# Editing a minibinder against a DUF6883 protein

A tryptophan sits on a strand of the target, among aliphatic side chains and beside backbone groups that a partner strand can pair with. The target is a DUF6883 domain-containing protein from Dolichospermum, possibly a single domain of it, and the partner is a 78-residue minibinder. All structures and binding effects described here are computed predictions, not laboratory measurements.

Target sequence: YISVMTIPSNLVIQDAKITKYLLVYQPKSDKSGYLALAGYNLYNWEILKSDIIKAVEGSEIADVTPTGYGTQFTVKNQWHGPNGRLLRVITIWQQGQ

Starting binder: MLSKFSKEVQKRFSKKELELLDKWYEKFKKGEKFSEKERKEVEDFFAKNGVKDFDSALAVIDVFVNNKIYFGGLEPEQ

A model of the two together, with the target as the first chain:
Amino acid sequence: YISVMTIPSNLVIQDAKITKYLLVYQPKSDKSGYLALAGYNLYNWEILKSDIIKAVEGSEIADVTPTGYGTQFTVKNQWHGPNGRLLRVITIWQQGQ
Amino acid sequence: MLSKFSKEVQKRFSKKELELLDKWYEKFKKGEKFSEKERKEVEDFFAKNGVKDFDSALAVIDVFVNNKIYFGGLEPEQ
Repeated sequence: YISVMTIPSNLVIQDAKITKYLLVYQPKSDKSGYLALAGYNLYNWEILKSDIIKAVEGSEIADVTPTGYGTQFTVKNQWHGPNGRLLRVITIWQQGQ
Repeated sequence: MLSKFSKEVQKRFSKKELELLDKWYEKFKKGEKFSEKERKEVEDFFAKNGVKDFDSALAVIDVFVNNKIYFGGLEPEQ
């Protein structure tokens, strides 16, 4: 299906978002433990990058929120990680200016 | 003049819809005020896609002209 709000743009994931944030323990809002349950770690971080892009391409935008620094978009996604566990996540994207 | 939508966007909308999007984009870029009627028209165009208000709808139109969206993070849904 094609909807009015399907993501049409090139998706950019900066590697540091994965290697320095998502897969690294954080004292608040840690994602590394959650992602480790699906089999992601710093060794296979490129697989996480690829899986996020594959899940988001062609997906419908769930929400659009203006911020003081630009526009934030969210996309609801699900996919199976490297160990087969189903992940249900909301990915967050920002317009590049 | 150069405020053109990508070929991908042009395939998603009818000619009439593209004309509306172009009109709204050009008005937005010029900084002109939208009437209450125009604001509702913009909001209604995007209502089904989680657009909460007029400013969000204009931001979506701006994305249709600009092509890059940067990853900000993820949250578990439940």

Each step makes one edit to the incumbent, the best design so far.

## 1. Phe71 to Leu

Q: What follows from changing Phe71 to Leu in the binder's strand?

A: Predicted binding is about level, and the incumbent stays. Leucine keeps the backbone hydrogen bond to target Val12 and still lies against Ile13, Lys17, Thr91 and Trp93, though it no longer reaches Leu22 or Ile52. It apparently fills enough of this largely hydrophobic pocket.

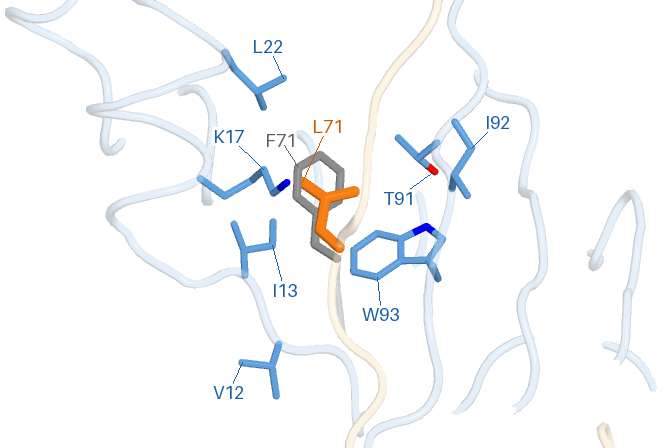
Phe71 to Leu, with the old side chain gray, the new one orange, and target residues including Ile13, Leu22 and Trp93 blue. Throughout, dashed lines are the polar contacts of just the one model drawn; the text goes by what most predictions agree on, which may be fewer bonds.

## 2. Glu8 to Lys

Q: Does a charge reversal in the binder's first helix, Glu8 to Lys, matter?

A: The prediction hardly moves, so the edit is dropped. Glutamate only grazes target Ile7 and Pro8, while lysine hydrogen-bonds to the Ile7 backbone. Such a peripheral bond may do little more than replace one with water.

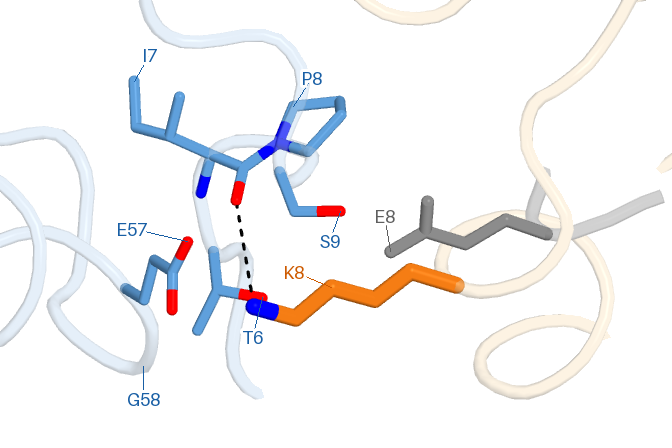
Glu8 to Lys beside target Ile7, Pro8 and Ser9.

## 3. Gly73 to Ser

Q: How does the binder's strand respond to Gly73 to Ser?

A: There is no clear predicted gain or loss, and glycine stays. Both residues pair with target Ile92 through the backbone, which suggests that a small side chain fits without adding much.

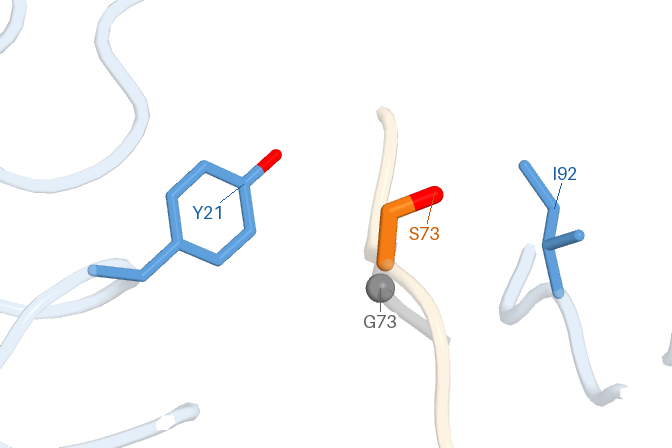
Gly73 to Ser with target Tyr21 and Ile92.

## 4. Asn49 to Lys

Q: What does Asn49 to Lys do in a binder loop?

A: It leaves predicted stability much the same and is not kept. Asparagine rests against target Met5, and the longer lysine also reaches Val4, evidently to little effect.

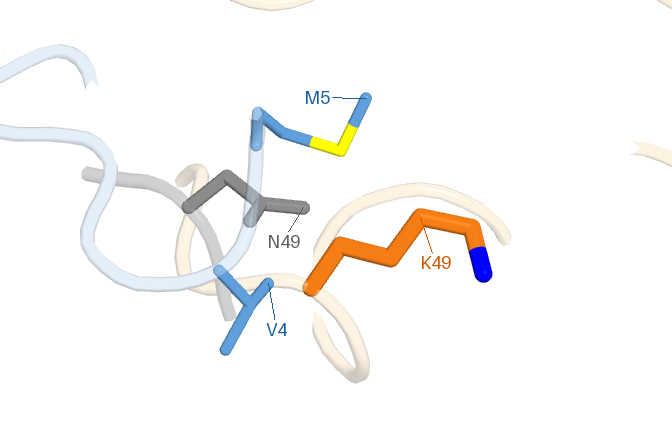
Asn49 to Lys near target Val4 and Met5, with the old binder overlaid on the new pose.

## 5. Lys68 to Tyr

Q: What comes of Lys68 to Tyr, just before the binder's strand?

A: The modelled result is a tie, so lysine remains. Tyrosine preserves the contact with target Val12 and the backbone bond to Gly96. It also touches Asn10, without apparent benefit.

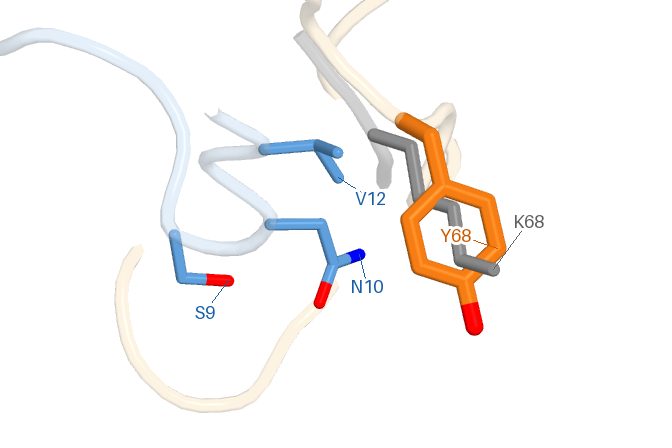
Lys68 to Tyr beside target Ser9, Asn10 and Val12.

## 6. Arg12 to Lys

Q: How does Arg12 to Lys, in the binder's first helix, fare?

A: Predicted binding is essentially unchanged, and arginine stays. Arginine contacts target Ile2 and Thr6 and bonds to the Thr6 backbone, whereas lysine merely brushes Ser3 and Val4. The arginine's hold on the target's N-terminus therefore seems to count for little in this pose.

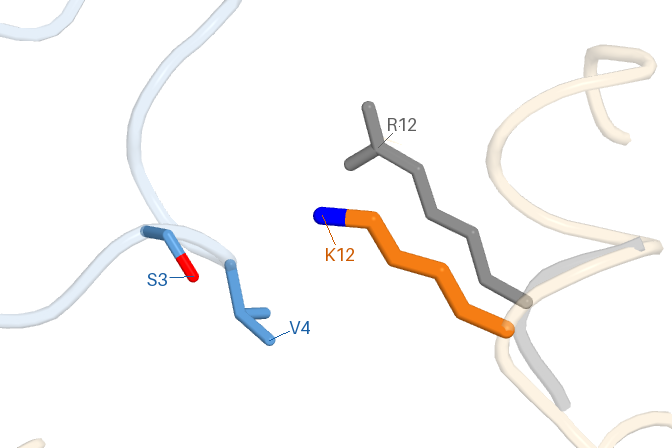
Arg12 to Lys near target Ser3 and Val4, with the old binder overlaid on the new pose.

## 7. Val60 to Leu

Q: What is the effect of Val60 to Leu in the binder's fourth helix?

A: The edit is predicted to be neutral and is set aside. The larger side chain keeps target Met5 and trades Val64 for Ile61, plausibly an even exchange of hydrophobic contacts.

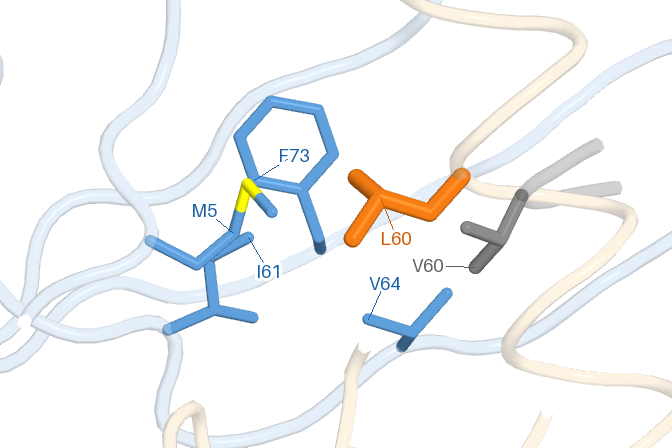
Val60 to Leu among target Met5, Ile61 and Val64.

## 8. Gly50 to Ala

Q: Does Gly50 to Ala, in a binder loop, make a difference?

A: No appreciable one is predicted, so the starting design remains the incumbent. Glycine skims target Ala62, Asp63 and Val64. The added methyl settles against Ala62 but probably buries too little surface to matter.

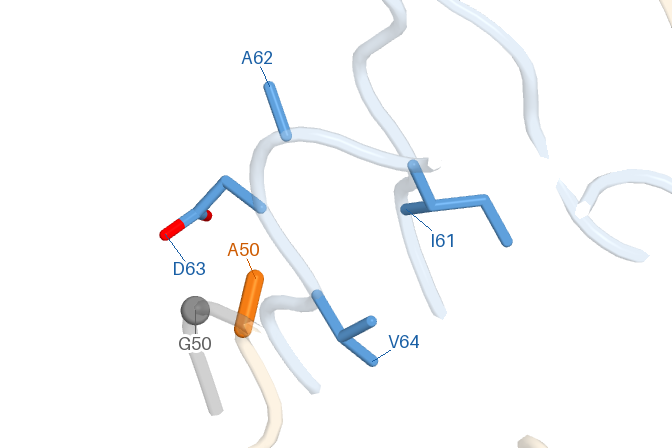
Gly50 to Ala beside target Ala62, Asp63 and Val64.

## 9. Phe71 to Val

Q: What happens with Phe71 to Val in the binder's strand?

A: This is a predicted loss, and phenylalanine stays. The variant cannot be placed reliably on the target, so its contacts are unknown. Since leucine is tolerated, the shorter, beta-branched valine may fail to reach far enough toward target Ile13 and Trp93.

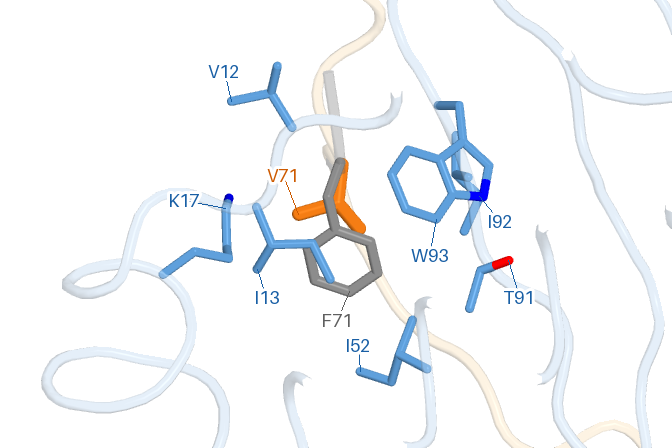
Phe71 to Val with target Ile13, Ile52, Thr91 and Trp93.

## 10. Lys68 to Gly

Q: How does Lys68 to Gly, in the loop before the binder's strand, turn out?

A: It brings a large predicted gain and becomes the incumbent. Lysine lies against target Val12 and bonds to the Gly96 backbone, while glycine only lightly touches Gln94, Gln95 and Gly96.

The pose also shifts. Binder Arg12 leaves target Thr6 to bond with the backbone of target Gly68 and lean on Tyr69, and binder Phe28 meets target Ala16. Binder Asp62 and Val63 give up target Gln95 and Phe73, respectively. As tyrosine at this position changes little, glycine's backbone freedom or lack of bulk may be what lets the helices resettle.

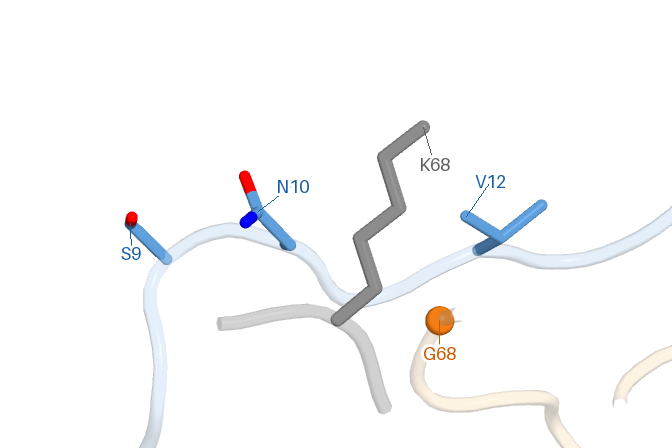
Lys68 to Gly with target Ser9, Asn10 and Val12.

## 11. Ile69 to Pro

Q: With binder Gly68 in place, what does Ile69 to Pro do at the start of the strand?

A: It is predicted to destabilize the complex greatly and is discarded. Isoleucine nestles among target Pro8, Leu11, Phe73, Trp93 and Gln95. Proline keeps Leu11, Trp93 and the backbone bond to Val12, and adds Ile7, but loses the rest. Binder Arg12 and Val51 also come off target Tyr69, so the rigid ring may disturb both local fit and helix placement.

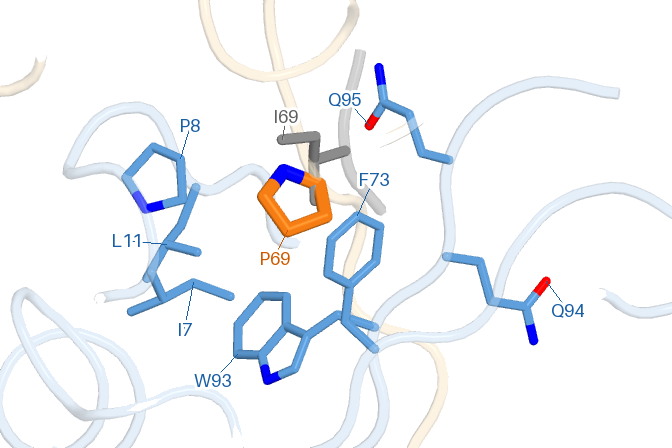
Ile69 to Pro among target Pro8, Leu11, Phe73 and Trp93.

## 12. Pro76 to Glu

Q: What about Pro76 to Glu at the far end of the binder's strand?

A: Computed binding holds steady, and proline is retained. Glutamate keeps the contact with target Tyr34 but not with Lys31, suggesting that the latter is dispensable.

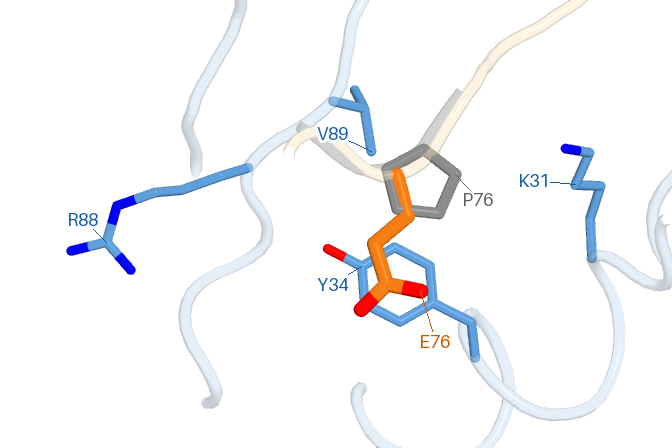
Pro76 to Glu beside target Lys31 and Tyr34.

## 13. Tyr70 to Phe

Q: Tyr70 to Phe removes a hydroxyl from the binder's strand. What results?

A: The two designs are predicted to bind similarly, so tyrosine stays. Either ring covers target Val12 and Gln14 while the backbone pairs with Gln94. The hydroxyl appears unnecessary.

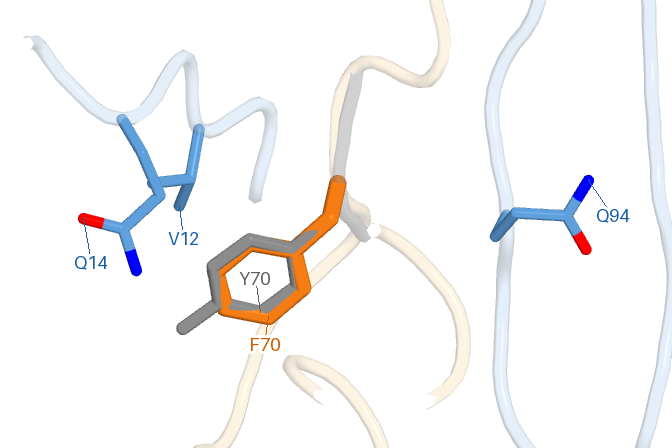
Tyr70 to Phe with target Val12, Gln14 and Gln94.

## 14. Tyr70 to Asp

Q: And what results from Tyr70 to Asp at the same position?

A: A large predicted loss rules it out. The backbone bond to target Gln94 survives, but the packing against Val12 and Gln14 vanishes. The pose shifts, with binder Arg12 leaving target Gly68 and Tyr69, and binder Asn49 returning to target Met5. Together with step 13, this points to the ring as a support that a short, charged side chain cannot replace.

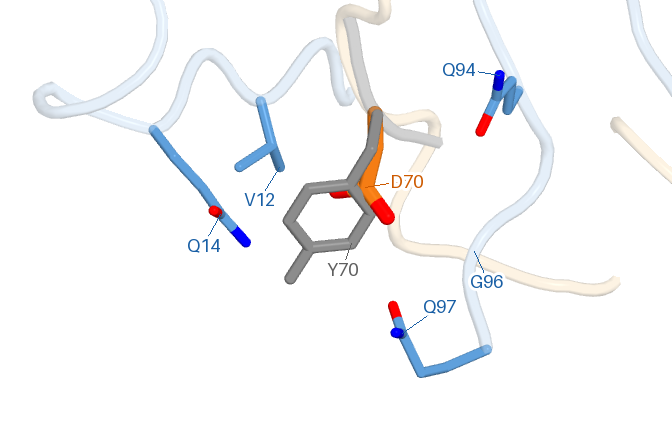
Tyr70 to Asp with target Val12, Gln14 and Gln94.

## 15. Lys33 to Leu

Q: How does Lys33 to Leu, in a binder loop, affect the complex?

A: It is predicted to stabilize the complex and joins Gly68 in the new incumbent. Lysine scarcely reaches target Val24 and Tyr25, whereas leucine sits against Pro27. A nonpolar side chain suits the proline ring, which may outweigh the contacts lost between binder Asp62 and target Gln14 and between binder Ile69 and target Trp93.

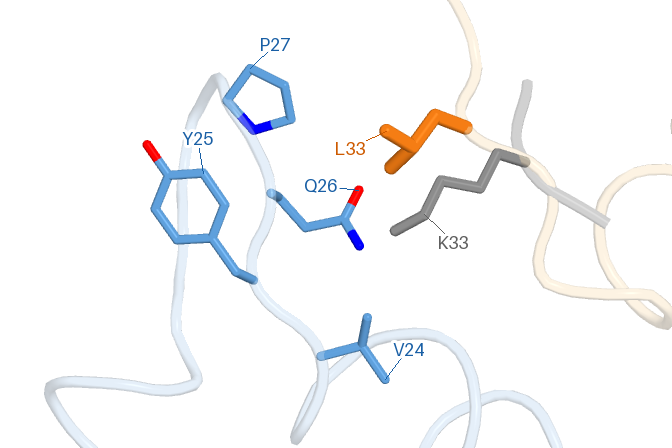
Lys33 to Leu beside target Val24, Tyr25 and Pro27.

## 16. Asp62 to Leu

Q: What does Asp62 to Leu do in the binder's fourth helix?

A: The predicted loss is large, and aspartate stays. Aspartate makes only glancing contact with target Gln14 and Lys17. Leucine presses against Gln14, which binder Tyr70 no longer covers, and binder Asp55 swaps target Tyr21 for a salt bridge with Lys17. Leucine may crowd its neighbors or remove a useful charge near Lys17, but the contacts do not settle the cause.

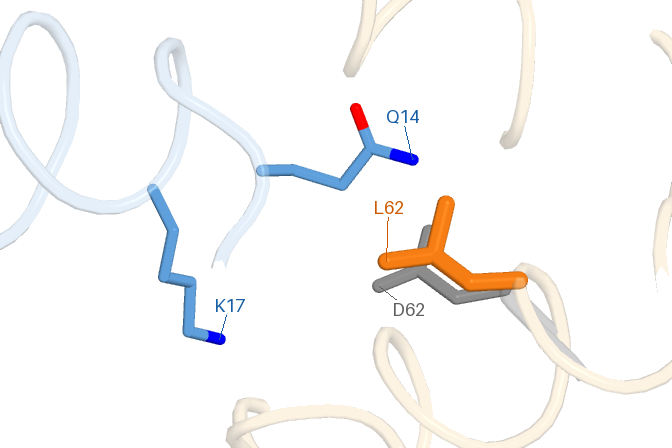
Asp62 to Leu near target Gln14 and Lys17.

## 17. Val60 to Glu

Q: What follows when Val60 to Glu puts a charge on that same helix?

A: Predicted stability barely changes, and valine is kept. Both residues lie against target Tyr69, and glutamate replaces packing against Gln94 with a hydrogen bond to it, seemingly a fair trade.

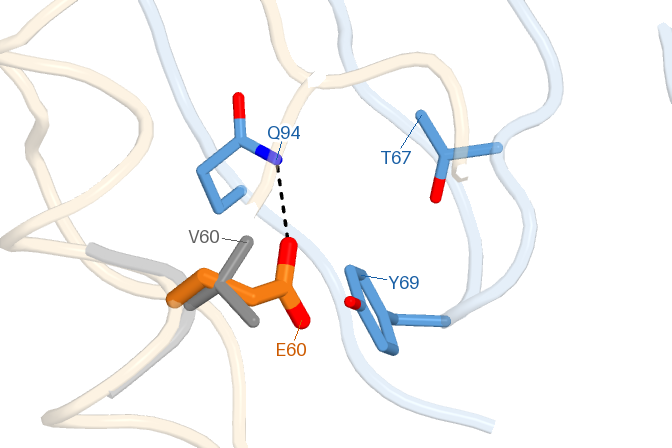
Val60 to Glu among target Thr67, Tyr69 and Gln94.

## What this target wants

The best design carries Lys68 to Gly and Lys33 to Leu. It shows a large predicted gain over the start, with a confidently modelled interface.

Final binder: MLSKFSKEVQKRFSKKELELLDKWYEKFKKGELFSEKERKEVEDFFAKNGVKDFDSALAVIDVFVNNGIYFGGLEPEQ

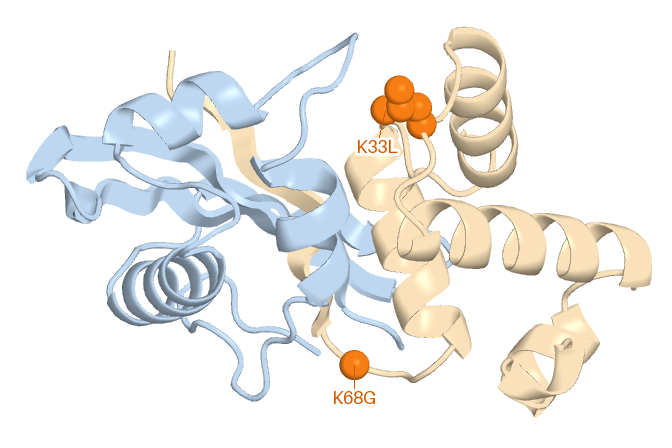
The final complex, with the target pale blue, the binder pale orange, and side chains that differ from the start as orange spheres.

The predictions favor a binder strand and adjoining loop, Ile69 through Glu77, whose backbone pairs with target Val12, Gln94, Ile92, Ile90 and Arg88. Along it they favor isoleucine at 69, an aromatic ring at 70, and phenylalanine or leucine at 71 for the pocket by target Trp93. Binder Glu75 and Glu77 form modelled salt bridges with target Lys31 and Lys76, though no step tests them.

Beyond the strand, the predictions favor glycine at binder position 68, with the pose that gathers binder Arg12, Phe46 and Phe64 around target Tyr69. They also favor leucine at 33, against target Pro27, and keeping aspartate at 62. Binder positions 60 and 76 tolerate the alternatives tried, as do 8, 12, 49, 50 and 73 in the starting pose. The choices predicted to destabilize the complex, and so to avoid, are proline at 69, aspartate at 70, valine at 71 and leucine at 62.